Researcher: The target is a transcriptional regulator from Moraxellaceae, possibly a single domain of it: MQPIRVTYNQACELLSIKRDALRQLVQKDPAFPKPYKQGSTRQAPVYFDYADLVAWHNNQKATNSEMEA

The starting antibody Fv is: VH: QVQLQQPGAELVKPGASVRLSCKASGYDFTNSFMYWVRQRPGQGLQSIGGIFPYNGRTNFNERFKTKATLTVDKSSSIAYLQLNSLTSEDSAVYYCTRLFTLYLGWLFPYWGQGTLVTVSA VL: DIQMTQTTSSLSASLGDRVTISCRASQDVSNLLNWYQQKPDGTVKLLIYYATNLRSGVSSRFSGSGSGTDYSLTIKNLEQEDIATYFCQQGYSDHGTFGGGTKLEIK

Modelled complex:
Amino acid sequence: MQPIRVTYNQACELLSIKRDALRQLVQKDPAFPKPYKQGSTRQAPVYFDYADLVAWHNNQKATNSEMEA
Amino acid sequence: QVQLQQPGAELVKPGASVRLSCKASGYDFTNSFMYWVRQRPGQGLQSIGGIFPYNGRTNFNERFKTKATLTVDKSSSIAYLQLNSLTSEDSAVYYCTRLFTLYLGWLFPYWGQGTLVTVSA
Amino acid sequence: DIQMTQTTSSLSASLGDRVTISCRASQDVSNLLNWYQQKPDGTVKLLIYYATNLRSGVSSRFSGSGSGTDYSLTIKNLEQEDIATYFCQQGYSDHGTFGGGTKLEIK
């Protein structure tokens, strides 16, 4: 069963990276999913769309294969 | 073979809009970020912005945020750049290119042939 | 914004020559520096990425060097097909800004 959305920490676990690396991806990689808030308050939880994370990973796999070819 | 096919030229009048196409083949269009770069006569290359066809999310250079609109047609594997309110300063060659990121930083390994846009009364 | 400077806008050389094209970034770009060839017909292709890595299918007559803010592209044994404009591009940030280009002509 696949999740619909994940927290910042869950995204780190899924990608096998630390929070600082995830922050760098969000800031620097234009293809990386942007996190969103569930709610309008400053304290509202922040999520990533799970399908968007998978799509980004597929992009990275394809680019690695094409550069090695 | 990866190919990005662009029409060679467009002649447009000041104040009009134009929609430039980039037809992609030979790779997974939906999961590859498409970027646009322009080159005004005698000048270098200037990044406009890009779109991720999977979900339509865009990333714009702020200078072009109101000038340009990016869309895709996933079923046809075509990316579009629409330029609005054209002036002679928009006369340039417009390239579509694929953006690769992460371990190699930002790089553009595949380019279309470019479309020459001429804005003339 | 990271500014990329190619101080030589035009360069003339002979067949068989070795030429070096320079590129300076306004800040350290951590070797995220790429080189492109733009032929007279407008065709653009990637030559070198990550400062020194030769793209598959590109002639070994091309090489890249440098680090920090200062980078170079070297072309040895110049051939007629090397007539082109050469651009550097930083891949560190700011939509991957490009240098102004160096036009190479053969005399």
């Amino acid at each position: 069963m696949q999740p619909i959305r994940v927290t910042y920490n869950q995204a780190c676990e899924l990608l096998s990276i630390k929070r600082d690396a995830l922050r760098q991806l969000v800031q620097k990689d234009p293809a990386f999913p942007k996190p969103y808030k569930q709610g309008s308050t400053r304290q509202a939880p922040v999520y990533f769309d799970y399908a968007d994370l998978v799509a980004w990973h597929n992009n990275q796999k394809a680019t690695n294969s094409e550069m090695e070819a | 073979q990866v190919q990005l096919q662009q029409p060679g030229a467009e002649l447009v009048k000041p104040g009009a809009s134009v929609r430039l196409s980039c037809k992609a083949s030979g790779y997974d269009f939906t999961n590859s970020f498409m970027y646009w770069v322009r080159q005004r006569p005698g000048q270098g290359l200037q990044s406009i912005g890009g779109i991720f066809p999977y979900n339509g999310r865009t990333n714009f250079n702020e200078r072009f945020k109101t000038k340009a609109t990016l869309t895709v047609d996933k079923s046809s594997s075509i990316a579009y750049l629409q330029l609005n309110s054209l002036t002679s300063e928009d006369s340039a060659v417009y390239y579509c290119t694929r953006l690769f990121t992460l371990y190699l930083g930002w790089l553009f390994p595949y380019w279309g042939q470019g479309t020459l846009v001429t804005v003339s009364a | 914004d990271i500014q990329m400077t190619q101080t030589t806008s035009s360069l003339s050389a002979s067949l068989g020559d070795r030429v070096t094209i320079s590129c300076r970034a306004s800040q350290d770009v951590s070797n995220l520096l790429n080189w492109y060839q733009q032929k007279p017909d407008g065709t653009v292709k990637l030559l070198i990425y990550y400062a020194t890595n030769l793209r598959s299918g590109v002639s070994s007559r091309f090489s890249g060097s440098g680090s920090g803010t200062d980078y170079s592209l070297t072309i040895k044994n110049l051939e007629q097909e090397d007539i082109a404009t050469y651009f550097c591009q930083q891949g560190y940030s700011d939509h991957g800004t490009f240098g102004g280009g160096t036009k190479l002509e053969i005399k």

Modeller: All structures and binding effects here are computed rather than measured, and may be mistaken.

Researcher: Numbering each chain sequentially, heavy L99 in CDR-H3 rests against target P30. Would ordering heavy L99Q give me a better binder?

Modeller: No, an equivalent one is predicted, so the start remains the running best. Glutamine still meets P30, while small gains and losses appear elsewhere. That contact apparently does not require leucine.

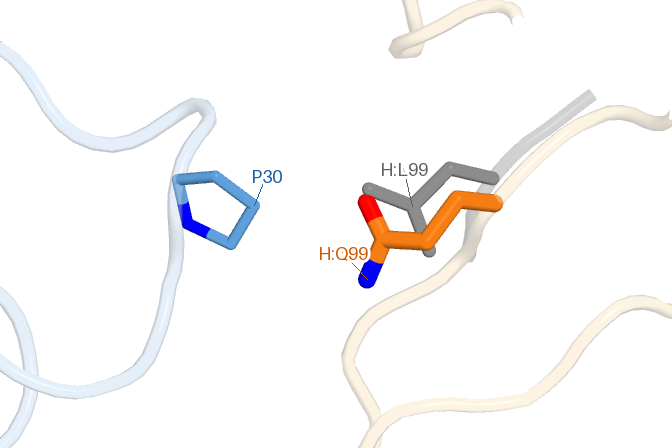
Heavy L99Q beside target P30, with the old side chain gray, the new one orange and target residues blue. The close-ups each come from a single predicted structure, whose polar contacts are dashed; the text follows the consensus of the predictions, so the two can differ.

Researcher: Heavy F33 in CDR-H1 lies against target P30 and A31. Evaluate heavy F33W: better, worse or equivalent?

Modeller: A worse binder, as modelled. Tryptophan keeps A31 but loses P30, and heavy R57 and W106 each lose a hydrogen bond to the target backbone. The larger ring may crowd this loop.

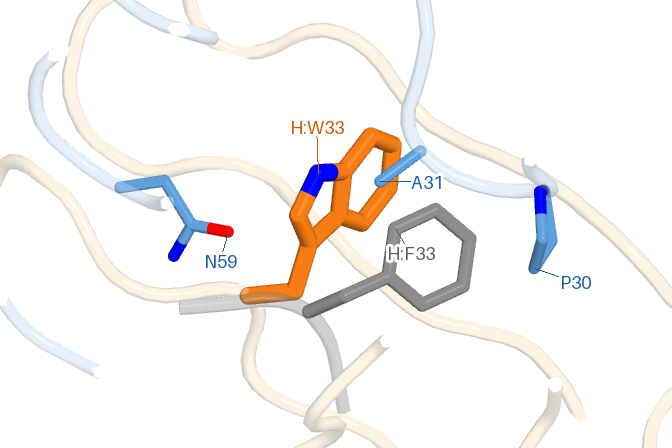
Heavy F33W with target P30, A31 and N59.

Researcher: Heavy F100 in CDR-H3 sits on target T63, E66 and M67. Would the antibody bind better or worse after heavy F100R?

Modeller: Far worse, in the prediction, with no reliable placement on the target. Arginine might seem a partner for E66, but this helical surface probably needs the flat, nonpolar ring more than a charge.

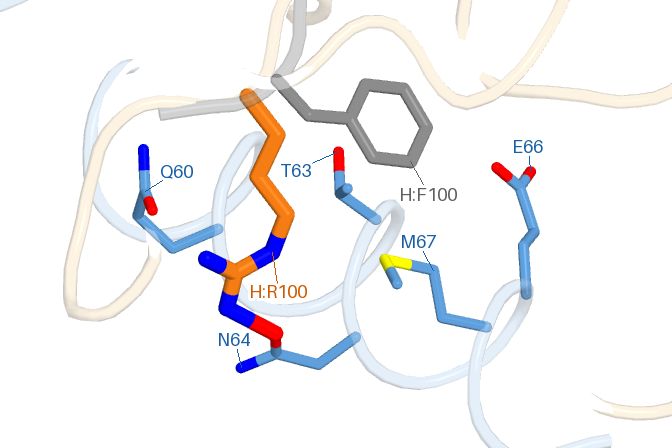
Heavy F100R with target Q60, T63, N64, E66 and M67.

Researcher: Heavy Y54 in CDR-H2 contacts target A55. Is heavy Y54D deleterious to binding?

Modeller: Yes, it is predicted to be. Aspartate makes no lasting contact, and the hydrogen bond from heavy T101 to target Q60 disappears. A short acid likely covers alanine poorly and may be repelled by nearby target D52.

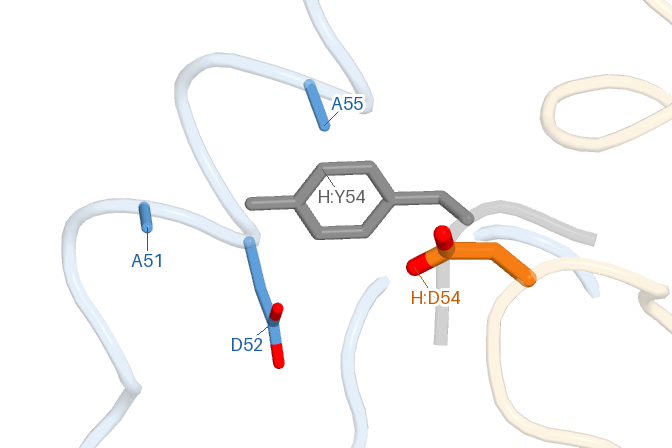
Heavy Y54D with target A51, D52 and A55.

Researcher: In CDR-H3, heavy L104 has no stable target contact and heavy Y110 grazes target E66. Would ordering heavy L104D+Y110D improve on what I have?

Modeller: No, expect a worse binder. D104 still finds no partner, D110 puts a negative charge near E66, and heavy P109 leaves target M67. Repulsion is plausible, though the two substitutions cannot be separated.

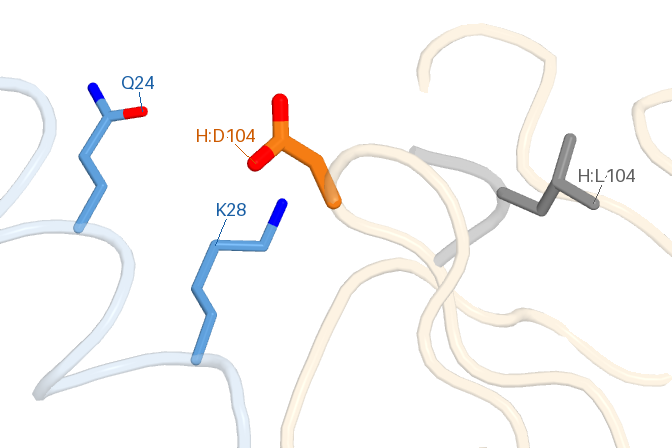
Heavy L104D with target Q24 and K28, the old binder overlaid on the new pose.

Researcher: Heavy W106 in CDR-H3 hydrogen-bonds to the backbone of target K28 and leans on P30, while heavy F100 covers target T63, E66 and M67. How does heavy F100H+W106F rate?

Modeller: As a much worse binder, by prediction, with no dependable pose. Histidine is smaller and more polar than phenylalanine, and F106 lacks tryptophan's hydrogen-bond donor. Either change could be responsible.

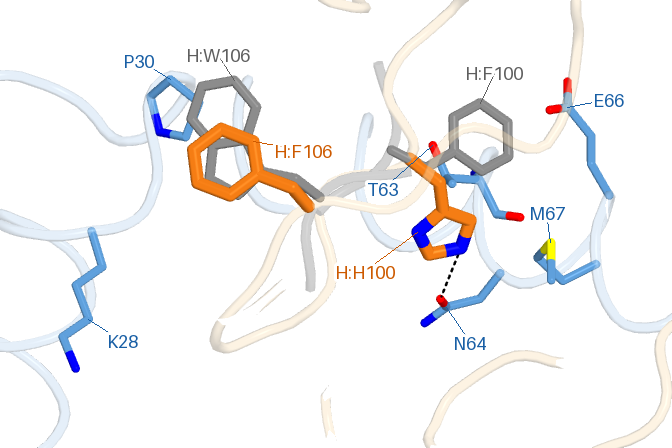
Heavy F100H+W106F with target K28, P30, T63, N64, E66 and M67.

Researcher: Heavy N55 skims target D52, heavy N59 and L99 touch target P30, and heavy L107 touches target M67. Is binding better or worse after heavy N55H+N59D+L99K+L107I?

Modeller: Worse, according to the model. K99 gains a salt bridge to target D29, D59 stays on P30, and H55 only brushes P30 and A31. However, I107 loses M67, and heavy T101 loses P30 and its hydrogen bond to target Q60. The new charge pair seemingly cannot offset these losses.

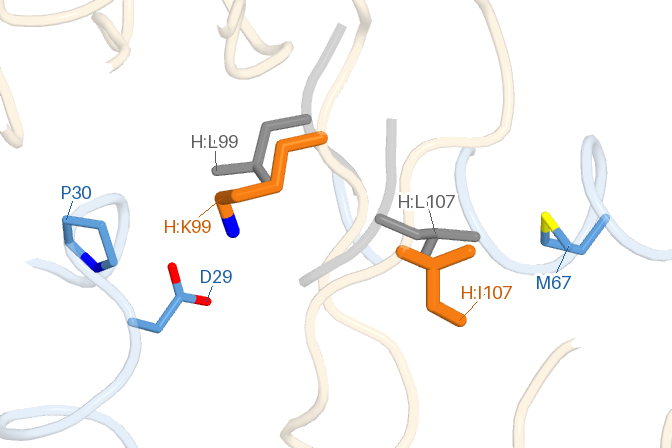
Heavy L99K+L107I with target D29, P30 and M67.

Researcher: Heavy Y54, L99 and P109 touch target A55, P30 and M67 respectively, and light S56 in CDR-L2 hydrogen-bonds to the backbone of target A69. Is heavy Y54R+L99V+P109A with light S56E deleterious?

Modeller: Yes, severely so in the prediction, which yields no trustworthy complex. Four contacting residues change together, so the cause is unresolved.

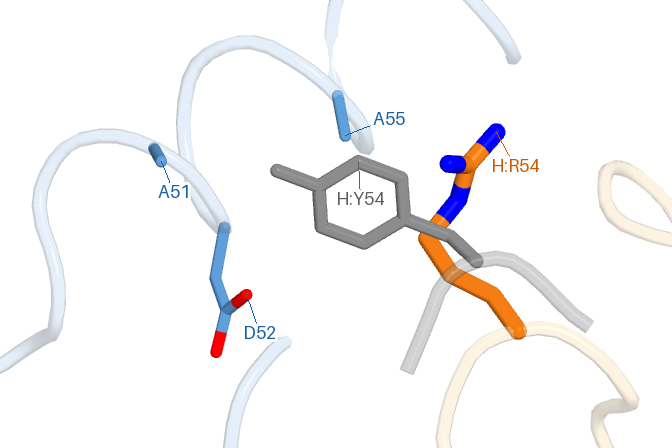
Heavy Y54R with target A51, D52 and A55.

Researcher: Heavy T101 in CDR-H3 hydrogen-bonds to target D29 and Q60 and nestles against D29 and P30. Heavy F33 meets target P30 and A31. Would ordering heavy F33M+T101K get me a better binder?

Modeller: No, a worse one is expected. M33 keeps both contacts, but K101 hardly reaches D29 or Q60, and heavy R57 and light S56 lose hydrogen bonds to the target backbone. Lysine may be too long here, though methionine could share the blame.

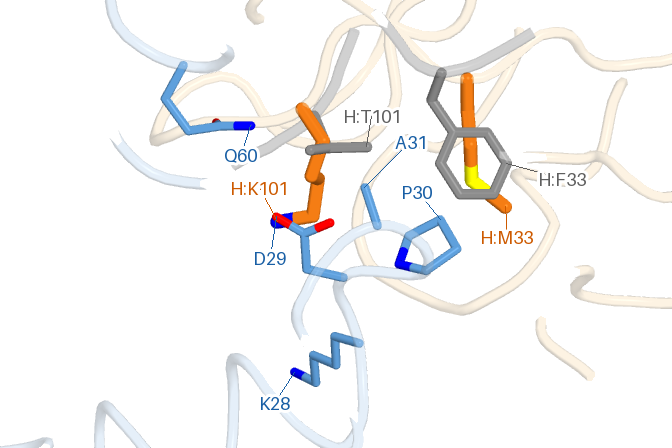
Heavy F33M+T101K with target K28, D29, P30, A31 and Q60.

Researcher: Light Y92 in CDR-L3 grazes target K28, and heavy F100 still sits on target T63, E66 and M67. What is the verdict on heavy F100Y with light Y92K?

Modeller: A better binder is predicted, and this design becomes the running best. Y100 holds T63 and M67 and adds target Q60, hydrogen-bonding to its backbone. Heavy R98 gains a hydrogen bond to T63, while light K92 only grazes K28. Keeping the ring and adding a hydroxyl may help, but neither substitution is tested alone.

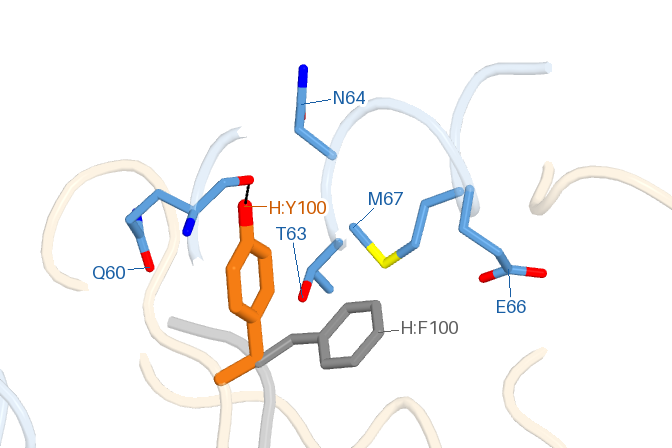
Heavy F100Y with target Q60, T63, N64, E66 and M67.

Researcher: Heavy Y100 now has those contacts, and heavy F33 touches only target P30. Heavy R57 in CDR-H2 bonds to the P30 backbone but lies against target K34, a like charge. Light T52 has no lasting contact. Better or worse after heavy F33Y+R57N+Y100F with light T52N?

Modeller: Better, as computed, making this the running best. The pose shifts: Y33 reaches P30 and A31, heavy F52 gains target A55 and N59, and heavy Y54 gains target D52. F100 returns to T63, E66 and M67, so the hydroxyl there appears dispensable. N57 scarcely meets K34, and light N52 stays clear. Relief of repulsion may contribute, but no single substitution can take credit.

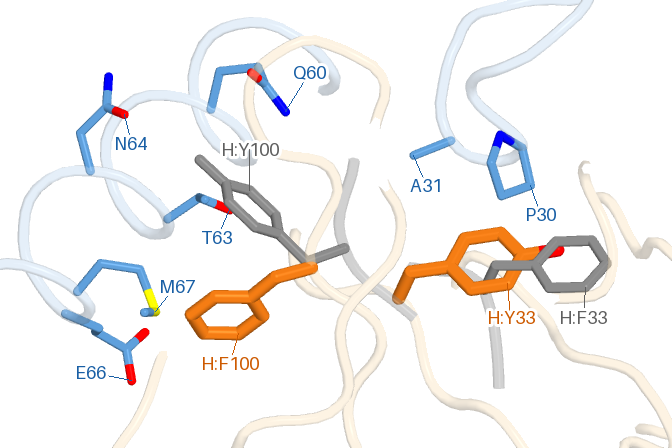
Heavy F33Y+Y100F with target P30, A31, Q60, T63, N64, E66 and M67.

Researcher: The backbone of heavy T58 in CDR-H2 hydrogen-bonds to target K34, and heavy F100 is back on its helical patch. Is heavy T58Q+F100K deleterious?

Modeller: Yes, the predicted loss is large, and no convincing pose emerges. T58Q is not isolated, but the result echoes F100R, suggesting again that a positive chain cannot replace this ring.

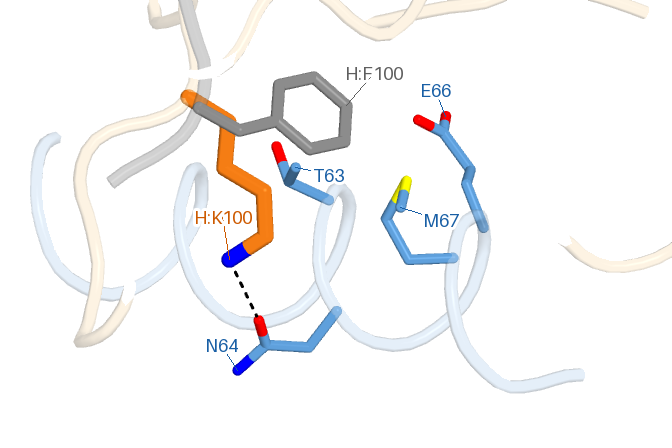
Heavy F100K with target T63, N64, E66 and M67.

Researcher: Heavy S32 brushes target N59, and heavy F52 covers target A31, A55 and N59. Heavy F100 and L107 share target M67. Would ordering heavy S32E+F52L+F100M+L107M give me a better binder?

Modeller: No, a far worse one is predicted, with its position uncertain. Two contacting rings become aliphatic chains, so nonpolar character alone may not suffice, although the added acid or M107 could also matter.

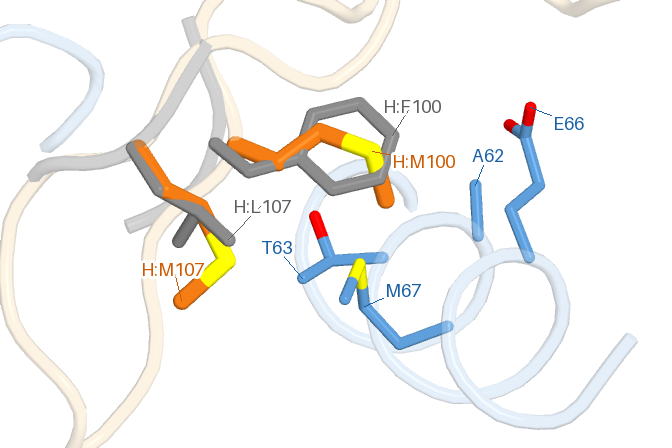
Heavy F100M+L107M with target A62, T63, E66 and M67, the variant overlaid on the earlier design's pose.

Researcher: Heavy N55 now hydrogen-bonds to target D52, and heavy L104 rests on target Q24 and L25. Heavy T101 bonds to target D29 and Q60, and heavy W106 to the target K28 backbone. Evaluate heavy N55L+T101K+L104T+W106Y.

Modeller: A much worse binder in the model, lacking any settled pose. Three hydrogen-bonding side chains and a nonpolar contact change at once. T101K appears in another weakened design, but again with company, so it is only a suspect.

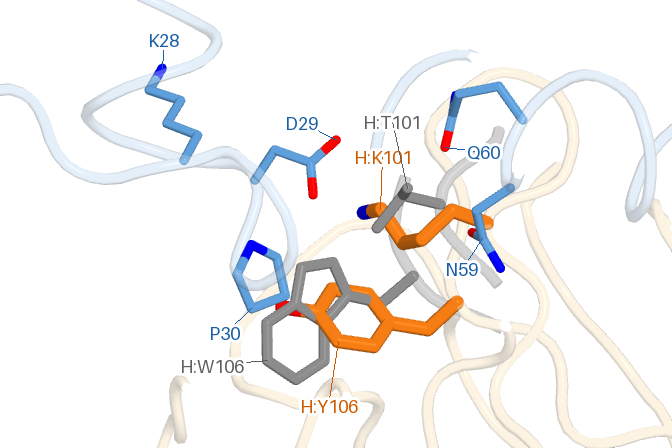
Heavy T101K+W106Y with target K28, D29, P30, N59 and Q60.

Researcher: Heavy Y54 spans target A51, D52 and A55, beside the bond from heavy N55 to D52. Does binding get better or worse after heavy Y54E+N55K?

Modeller: Far worse, the prediction says. K55 forms a salt bridge with D52, but E54 has no stable contact, heavy F52 loses target A55 and N59, and heavy N31 loses its backbone bond to that N59. As with Y54D, an acid probably cannot replace the ring's coverage of this helix.

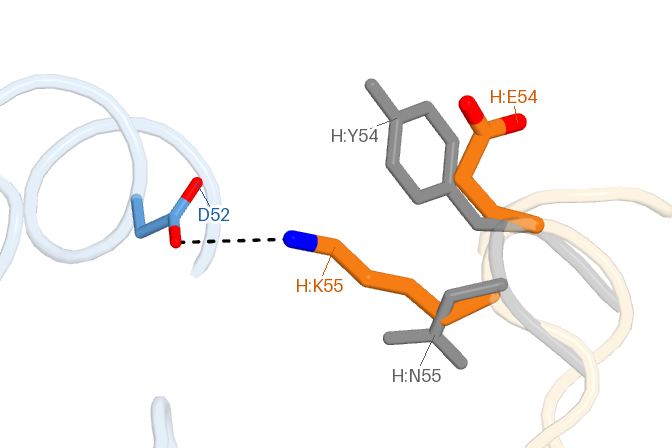
Heavy Y54E+N55K with target D52, the old binder overlaid on the new pose.

Researcher: Heavy T101 presses on target D29 and hydrogen-bonds to D29 and Q60, with another bond to Q60 through its own backbone. Is heavy T101V deleterious?

Modeller: No, it is predicted to be advantageous and becomes the running best. Valine gives up the side-chain hydrogen bonds but keeps the D29 contact and the backbone bond to Q60. Heavy L104 and the backbone of light K92 both gain contact with target K28. Valine has nearly threonine's shape, so a compact fit seems to matter more than the hydroxyl, which also fits the lysine results.

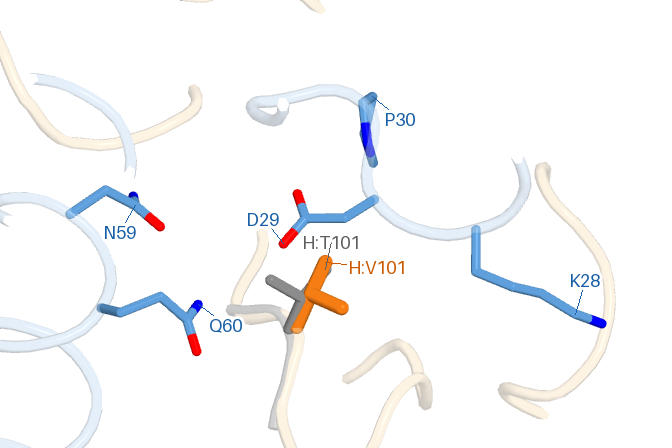
Heavy T101V with target K28, D29, P30, N59 and Q60.

Researcher: Which design is best overall?

Modeller: That one, carrying heavy F33Y+R57N+T101V and light T52N+Y92K. It is predicted to bind far better than the start, with a confidently modelled interface: VH: QVQLQQPGAELVKPGASVRLSCKASGYDFTNSYMYWVRQRPGQGLQSIGGIFPYNGNTNFNERFKTKATLTVDKSSSIAYLQLNSLTSEDSAVYYCTRLFVLYLGWLFPYWGQGTLVTVSA VL: DIQMTQTTSSLSASLGDRVTISCRASQDVSNLLNWYQQKPDGTVKLLIYYANNLRSGVSSRFSGSGSGTDYSLTIKNLEQEDIATYFCQQGKSDHGTFGGGTKLEIK

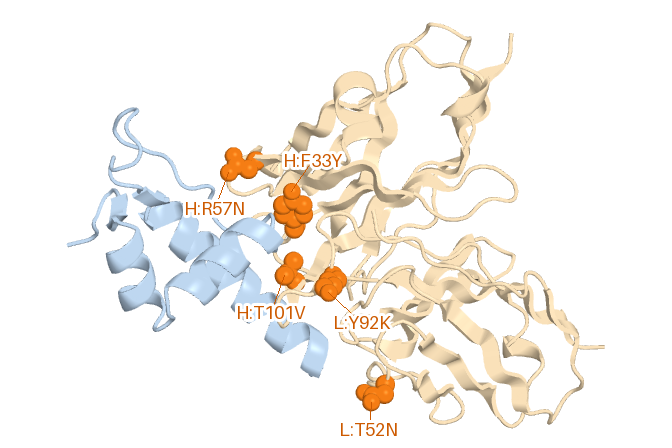
The final complex, with the target pale blue, the binder pale orange and side chains that differ from the start as orange spheres.

Researcher: What does this target want from a binder?

Modeller: The predictions favor aromatic rings on its exposed patches. Heavy 100 does best with phenylalanine or tyrosine over target T63 and M67, supported by heavy L107, P109 and light Y49, while heavy R98 pairs with target E66. Heavy F52 and Y54 cover the helix around target A55. On the target loop from K28 to A31, they favor tyrosine or phenylalanine at heavy 33, tryptophan at heavy 106 and a compact valine at heavy 101. Heavy 99 tolerates leucine or glutamine.

They disfavor positive charge at heavy 100, acids at heavy 54 and tryptophan at heavy 33. On evidence from combined substitutions only, also avoid lysine at heavy 101 and like charges beside target E66 or K34. Neither design that gains a salt bridge at the cost of packing is predicted to improve.